Biochemist: The target is thioredoxin from Bacillales, a small redox protein, and the binder is a nanobody.

Target sequence: MEAVTTLTALQDRIADSDQLLVYVSHPTCSVCHSLKPQVEEMLTEFPDIEAVAIDSDQVPEIAGAYSIFTVPVVLFFLDGRETLRRARFVPIGELTHQLERLQEMRG

Starting nanobody: EVQLVESGGGLVQPGGSLTLSCAASGFTISTSHMAWYRQAPGKKRELVAFITTSSKGAYMDSVKGRFTISRDNAKNSVYLQMNSLRAEDTAVYYCAAHFVVDGSESWGQGTLVTVSS

Co-folded model of the target and the binder:
Amino acid sequence: MEAVTTLTALQDRIADSDQLLVYVSHPTCSVCHSLKPQVEEMLTEFPDIEAVAIDSDQVPEIAGAYSIFTVPVVLFFLDGRETLRRARFVPIGELTHQLERLQEMRG
Amino acid sequence: EVQLVESGGGLVQPGGSLTLSCAASGFTISTSHMAWYRQAPGKKRELVAFITTSSKGAYMDSVKGRFTISRDNAKNSVYLQMNSLRAEDTAVYYCAAHFVVDGSESWGQGTLVTVSS
């Protein structure tokens, strides 16, 4: 999962990608460390979804820009528009089903 | 018991300065992002300033250059230095902790800042 280190870089990726998953974490977030490999494994089922990771400690501006005050946060963007937001407790099965439904709605 | 207690609010003239303090108990602030929010009468609560666990700050546009958020982990406290105050800064200011370990949050009761001649 590619790391993005600035707000501008994140916004550029959102604008430039048809389907983008954004994973927001923090270096000391143990839940984030255990969830990230599960998200990466899930993404192998969705080859058309691009994914980026962003560190909430490195990029404090995401708090104001995207109302992200806690971690973990998973955002999903379709054609530059936020269509899914999961925070704190993110059961991977629920996330998978939500992404499947959004993929069907595109098709 | 996790508590956040704000202080330092009051009446100040336009152009004046005020320092808000937030004393935390029941947890160590070094493990959380800290923030100041404000709510003016009839308006939604809005983020004013955010400080990460490594003391990197971010601010809403209307306060950039005038307000400074800081933390003192040794005193378990967070501060908001407010300079060049304007009438539109009048609001109840809330301190909040955003815990990075589990994503939970805690809020103070608020302190009133009134900017008026």
């Amino acid at each position: 999962m590619e790391a993005v280190t600035t707000l501008t870089a994140l916004q550029d990726r959102i604008a430039d990608s048809d389907q983008l998953l954004v994973y927001v974490s923090h270096p000391t977030c143990s839940v984030c460390h255990s969830l990230k490999p599960q998200v990466e494994e899930m993404l192998t089922e969705f080859p058309d979804i691009e994914a980026v990771a962003i560190d909430s400690d490195q990029v404090p501006e995401i708090a104001g820009a995207y109302s992200i005050f806690t971690v973990p946060v998973v955002l999903f963007f379709l054609d530059g528009r936020e269509t899914l937001r999961r925070a704190r407790f993110v059961p991977i099965g629920e996330l998978t089903h939500q992404l499947e439904r959004l993929q069907e709605m595109r098709g | 018991e996790v508590q956040l207690v704000e202080s330092g609010g009051g009446l100040v003239q336009p152009g004046g300065s005020l320092t808000l303090s937030c004393a935390a108990s029941g947890f160590t602030i070094s493990t959380s992002h800290m923030a100041w929010y404000r709510q003016a009468p009839g308006k939604k609560r809005e983020l004013v300033a955010f400080i990460t666990t490594s003391s990197k700050g971010a601010y809403m546009d209307s306060v950039k250059g005038r307000f400074t958020i800081s933390r003192d982990n040794a005193k378990n406290s967070v501060y908001l230095q407010m300079n060049s105050l304007r009438a539109e800064d009048t609001a109840v200011y809330y301190c909040a902790a955003h815990f990075v370990v589990d994503g939970s949050e805690s809020w103070g009761q608020g302190t009133l800042v009134t900017v008026s001649s």

Where does the nanobody sit?

Structural biologist: It covers a patch of loops and helices. Its CDR1 and CDR2 loops face the target's H26, S56, D57, P60 and E61. Its L47 and F50 lie against the target's A63 and F69, while CDR3 reaches the target's H26, F69 and R88. Numbering runs sequentially along each chain, with no antibody scheme. All the structures here are computed, as are the outcomes judged from their interfaces; nothing is measured.

Biochemist: What does H98M, in the nanobody's CDR3, do?

Structural biologist: It ranks worse than the starting design, our baseline. H98 rests against the target's F69, and with methionine the nanobody cannot be placed reliably. Methionine could in principle suit an aromatic neighbor, so histidine's polarity may matter here.

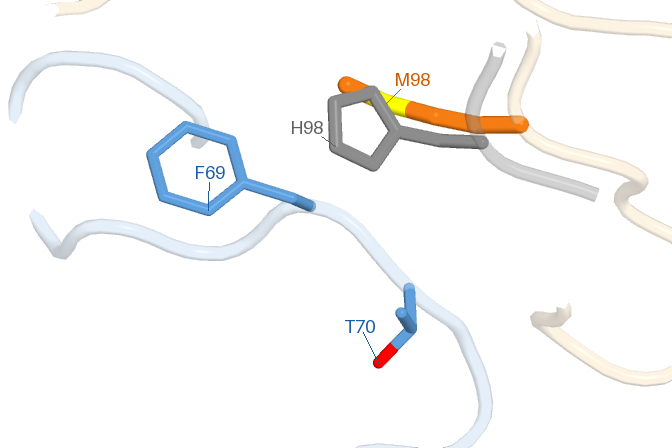
H98M beside the target's F69 and T70, with the old side chain gray, the new one orange and target residues blue. Dashes in these pictures mark polar contacts in a single prediction; the description keeps to bonds found in a majority of the models.

Biochemist: And T53S, in CDR2?

Structural biologist: That change is predicted to be deleterious. T53 hydrogen-bonds to the target's H26 and D57 and also packs against that histidine. Serine keeps the hydroxyl but lacks the methyl group, which may supply packing or orient the hydroxyl. That is an inference, since the mutant's pose is uncertain.

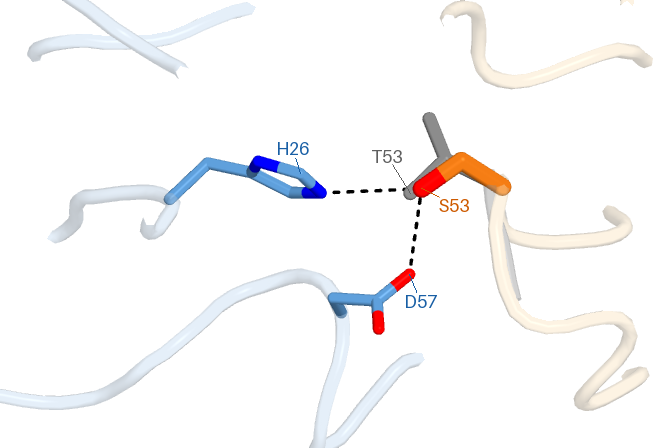
T53S with the target's H26 and D57.

Biochemist: How does G103L, in CDR3, fare?

Structural biologist: The calculation disfavors it. The backbone of G103 hydrogen-bonds to the target's R88, whereas the leucine mutant has no dependable pose. A branched, purely hydrophobic side chain may be a poor match for the polar groups nearby.

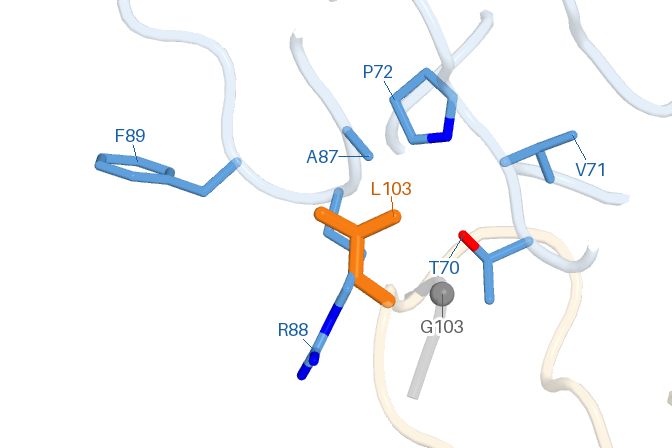
G103L laid onto the baseline pose, near the target's T70, V71, P72 and R88.

Biochemist: What about S54F, in CDR2?

Structural biologist: This mutant is predicted to bind more weakly. S54 uses both its hydroxyl and its backbone to hydrogen-bond to the target's D57. No clear arrangement emerges with phenylalanine, which removes the hydroxyl and would put a large nonpolar ring beside a carboxylate.

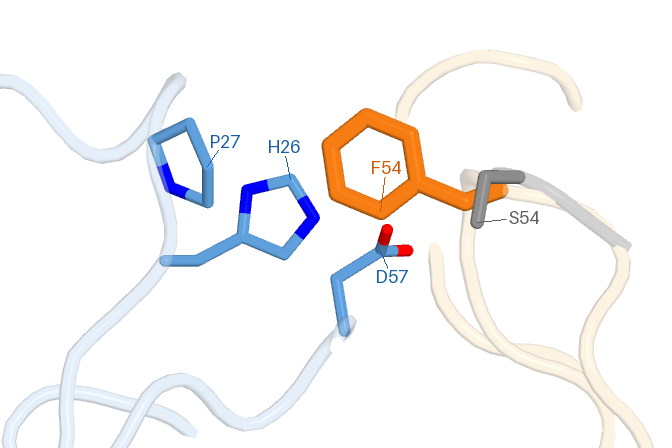
S54F laid onto the baseline pose, with the target's H26, P27 and D57.

Biochemist: Back in CDR3, what happens with G103P?

Structural biologist: It ranks worse. Proline restricts the backbone and has no amide hydrogen, so it may disturb the local geometry that lets G103 bond to the target's R88. The predicted complex is too uncertain to confirm that.

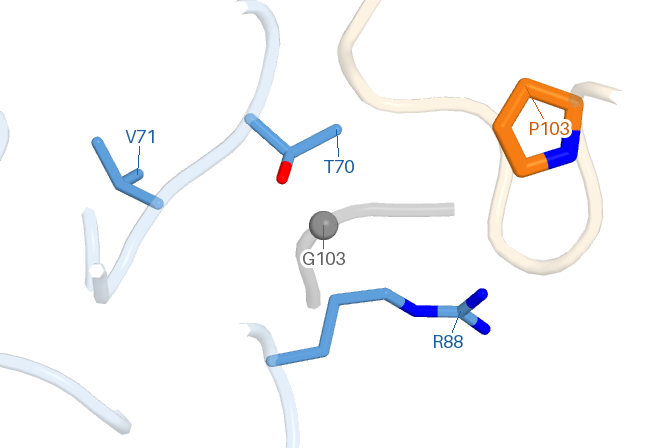
G103P overlaid on the baseline pose, beside the target's T70, V71 and R88.

Biochemist: And H98F?

Structural biologist: It is disfavored. Phenylalanine keeps a ring where H98 meets the target's F69, yet it yields no trustworthy pose. Aromatic character alone seems insufficient, perhaps because the position prefers a side chain with polar atoms.

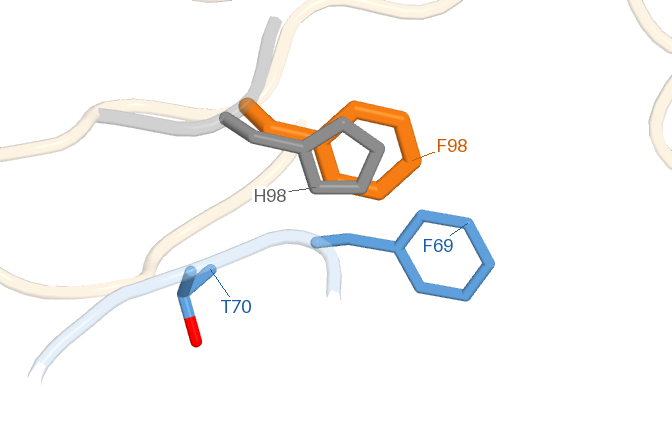
H98F next to the target's F69 and T70.

Biochemist: What does G103H give?

Structural biologist: It ranks better and becomes the baseline. H103 keeps the backbone hydrogen bond to the target's R88, adds hydrogen bonds to T70 and the backbone of V71, and packs against those same residues. A ring that can both pack and hydrogen-bond plausibly offers what leucine and proline cannot.

Elsewhere, the nanobody's V100 gains a backbone-to-backbone bond with the target's V71, and its F50 reaches the target's P60. Its H33 trades a hydrogen bond to the target's S56 for packing and loses touch with D57, while its L47 leaves the target's F69.

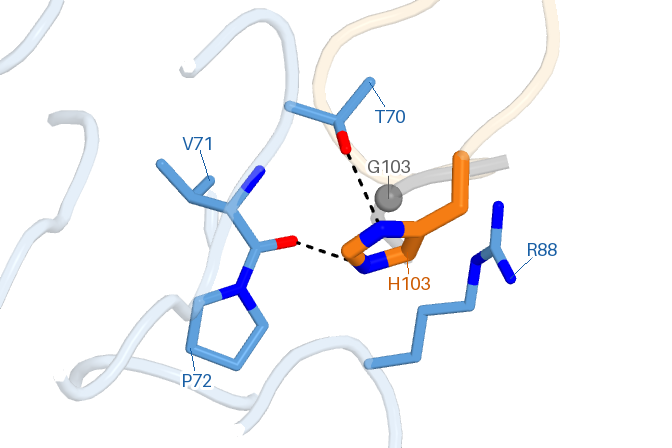
G103H among the target's T70, V71, P72 and R88.

Biochemist: With H103 in place, how does H98V do?

Structural biologist: It ranks far worse. H98 leans on the target's F69, but the valine mutant cannot be positioned with confidence. Like methionine and phenylalanine, valine has no polar group, and its branching close to the backbone may be a further burden.

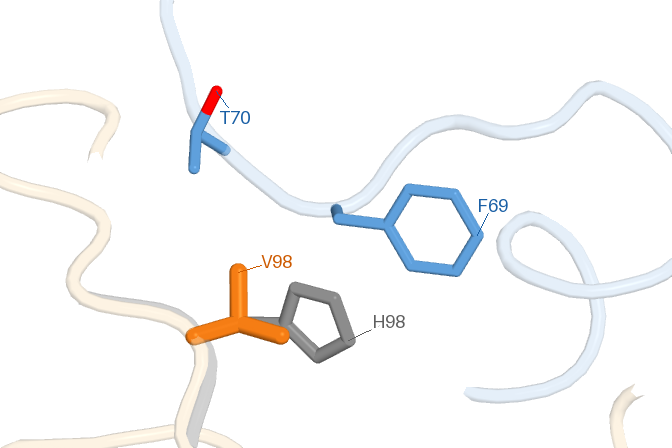
H98V laid onto the baseline pose, by the target's F69 and T70.

Biochemist: What about V100Y, further along CDR3?

Structural biologist: Much weaker binding is predicted. V100 packs against the target's H26 while its backbone pairs with that of the target's V71. Tyrosine may be too large for that space, although there is no reliable pose to show a clash.

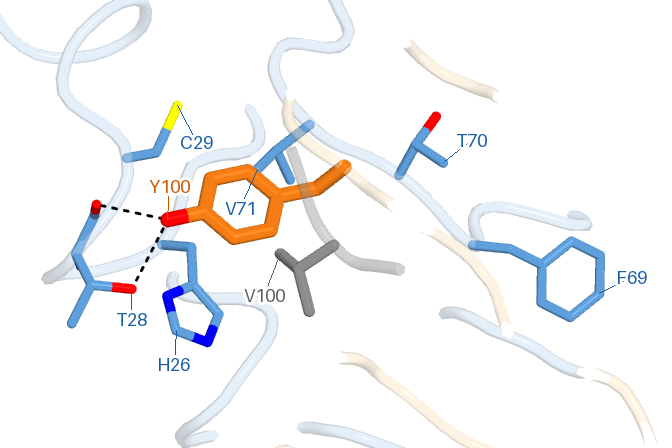
V100Y with target residues including H26, T28, C29 and V71.

Biochemist: How does T53S fare on this baseline?

Structural biologist: Here it is strongly disfavored. T53 still bonds to the target's H26 and D57, and serine again leaves the placement unresolved. A loss in both backgrounds supports the idea that threonine's methyl group matters.

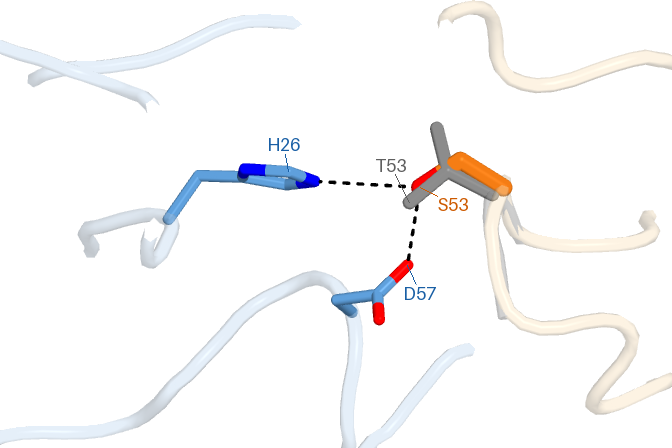
T53S beside the target's H26 and D57.

Biochemist: And H98E?

Structural biologist: The change is predicted to be highly deleterious. Glutamate would bring a negative charge to where H98 touches the target's F69, and no convincing complex results. Burying a carboxylate against a hydrocarbon ring is generally costly, so the preference may be for polarity without charge.

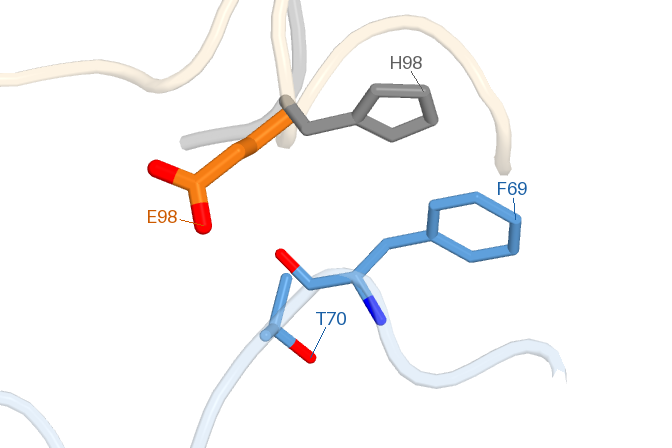
H98E overlaid on the baseline pose, with the target's F69 and T70.

Biochemist: What happens when T52Y, G57M, V100Q and H103D come together?

Structural biologist: That mutant ranks far worse. In the baseline, T52 bonds to the target's D57 and packs against P60, which the nanobody's G57 only grazes. V100 and H103 hold CDR3 against the target's H26, T70, V71 and R88. The changes enlarge side chains in both loops and add a charge, but with the pose undetermined, none can be singled out for blame.

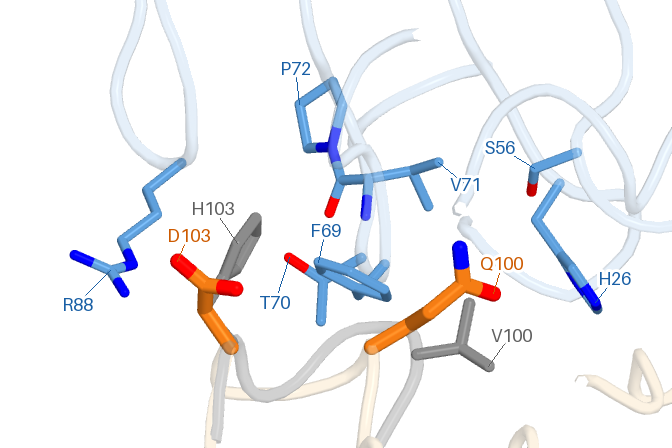
H103D and V100Q laid onto the baseline pose, near the target's H26, T70, V71 and R88.

Biochemist: What does F99D, in CDR3, do?

Structural biologist: It is predicted to bind more tightly and is carried forward. F99 only brushes the target's T70, whereas D99 hydrogen-bonds to it through the backbone. Since the carboxylate is not the partner, the benefit may come from how the loop settles.

The nanobody's H33 also regains its hydrogen bond to the target's S56, and V100 swaps its backbone bond with the target's V71 for packing. Meanwhile, V101 loses contact with the target's C29, and H103 loses its hydrogen bond to the target's T70.

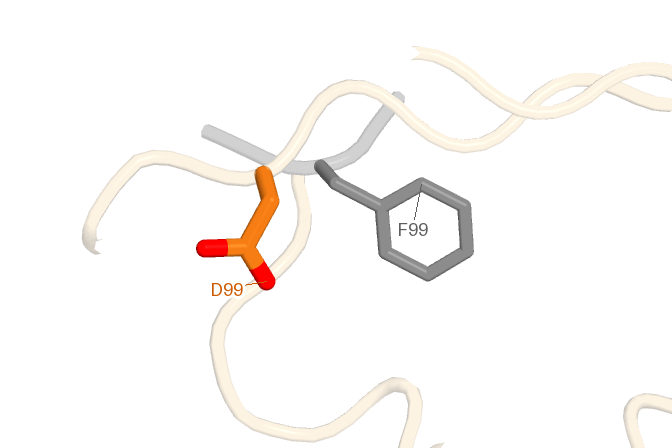
F99D, with no target residue near enough to be drawn.

Biochemist: And S54M?

Structural biologist: The calculation strongly disfavors it. Methionine cannot replace the bond from serine's hydroxyl to the target's D57, and the mutant has no settled pose. A flexible chain loses out, as the rigid phenylalanine does, which suggests a need for something small and polar.

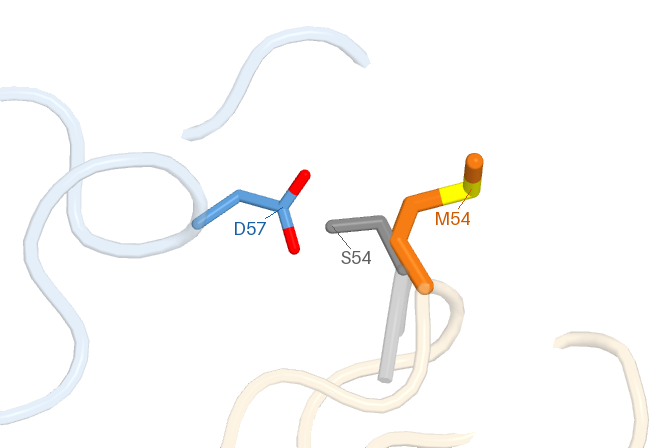
S54M next to the target's D57.

Biochemist: How about T52N?

Structural biologist: It ranks far worse. T52 hydrogen-bonds to the target's D57 and packs against both D57 and P60. Asparagine can hydrogen-bond too, but it has a different reach and lacks threonine's methyl group. Shape probably matters, though the mutant's own contacts cannot be trusted.

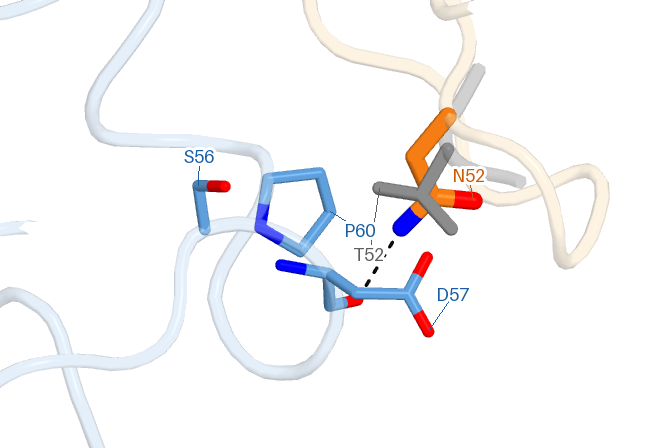
T52N with the target's S56, D57 and P60.

Biochemist: What does the reversal H103G do now?

Structural biologist: It is predicted to be neutral, so the baseline keeps H103. Histidine here bonds to the backbone of the target's V71 and engages R88, while glycine only skims the target's T70 and R88. The contacts do not explain why so little changes. Histidine's advantage may depend on the rest of the loop, which now carries D99.

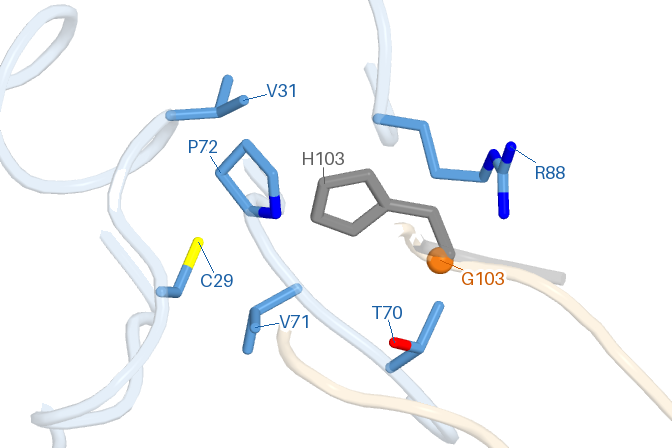
H103G near target residues including V31, T70, V71 and R88.

Biochemist: And V100L?

Structural biologist: This mutant is predicted to bind far more weakly. V100 nestles against the target's H26 and V71, and leucine gives no credible placement. Leucine is hydrophobic too, so this result, together with the tyrosine one, points to a tight limit on size or shape.

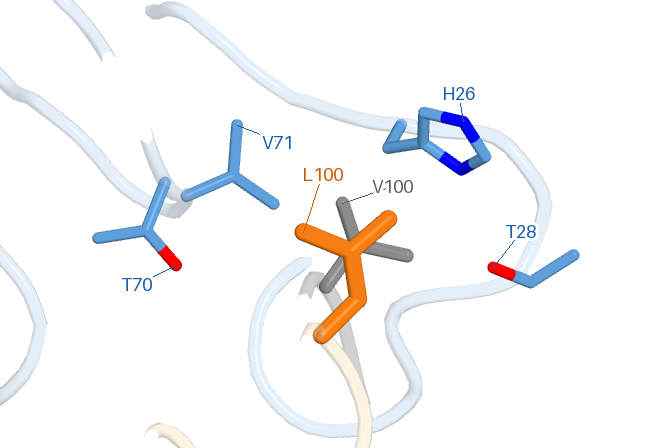
V100L with the target's H26, T28, T70 and V71.

Biochemist: What happens when F50I, K56N, H98S and D99N come together?

Structural biologist: The combination ranks better and becomes the baseline. In CDR2, I50 preserves phenylalanine's contacts with the target's P60, A63 and F69. N56 gives up lysine's packing on the target's Q58, stays against P60 and adds a hydrogen bond to the backbone of D57.

In CDR3, S98 still touches the target's F69 and now bonds to its backbone, consistent with a preference for uncharged polar side chains. N99 loses the bond to the target's T70 and has no persistent contact. The nanobody's A35 and A96 also close in on the target's F69, and its H33 on the target's D57. Smaller side chains may allow a closer fit, but no single change can take the credit.

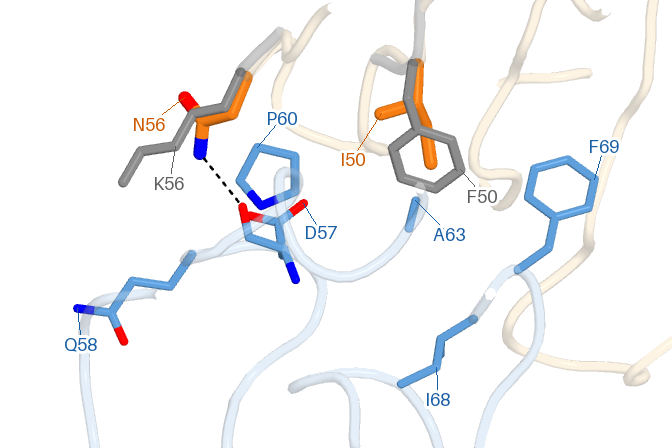
F50I and K56N with target residues including D57, Q58, P60, A63 and F69.

Biochemist: And S32Y, H33R, I50F and V101S together?

Structural biologist: They are predicted to be strongly deleterious. In the baseline, S32 has no lasting contact and V101 scarcely reaches the target's T28. H33, in CDR1, sits against the target's S56 and D57, and I50 against the target's P60, A63 and F69. A long arginine might disrupt the fit that H33 provides, but the pose is uncertain and the effects cannot be separated.

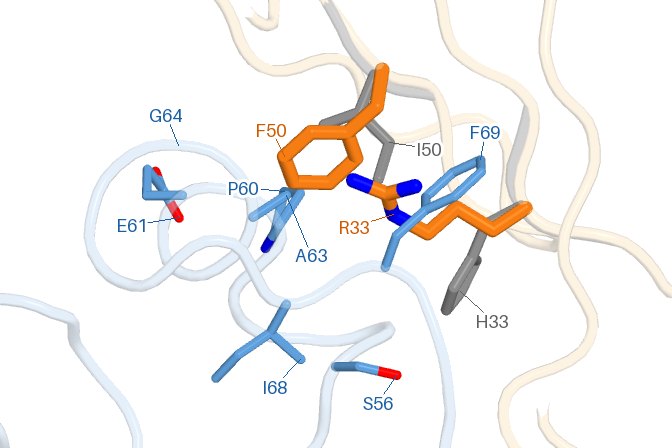
H33R and I50F laid onto the baseline pose, near the target's S56, P60, A63 and F69.

Biochemist: Which design comes out best overall?

Structural biologist: The one carrying F50I, K56N, H98S, F99N and G103H relative to the start. It ranks far better than the starting nanobody, and its interface is predicted with confidence.

Its sequence: EVQLVESGGGLVQPGGSLTLSCAASGFTISTSHMAWYRQAPGKKRELVAIITTSSNGAYMDSVKGRFTISRDNAKNSVYLQMNSLRAEDTAVYYCAASNVVDHSESWGQGTLVTVSS

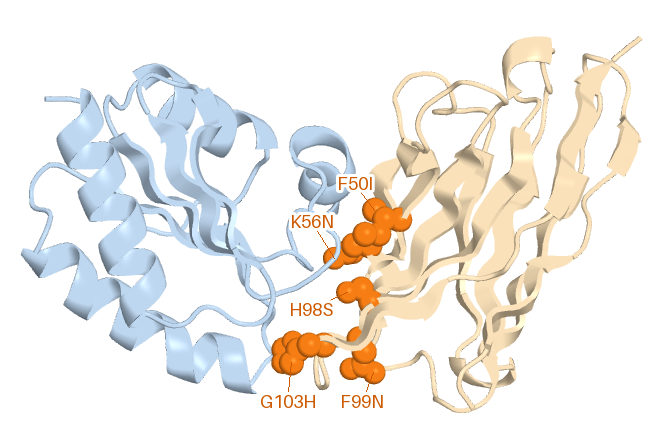
The final complex, with the target pale blue, the nanobody pale orange and side chains that differ from the start as orange spheres.

Biochemist: So what does this target want from a binder?

Structural biologist: Around the target's H26, S56 and D57, the predictions favor compact hydrogen-bonding side chains: the nanobody's T52, T53 and S54, supported by H33 and N56. Against the target's P60, A63 and F69, they favor hydrophobic packing, supplied by I50 along with A35, L47, A58 and A96.

In CDR3, they favor an uncharged polar residue at 98, either histidine or, alongside other changes, serine. Valine is preferred at 100, against the target's H26 and V71. Histidine suits 103, though glycine does about as well alongside D99, and position 99 needs no aromatic ring.

The predictions argue against large hydrophobic residues at the nanobody's position 54, nonpolar or acidic ones at 98, larger ones at 100, and leucine or proline at 103. Even T52N, T53S and V100L are disfavored, so at those positions shape appears to matter as much as chemical class.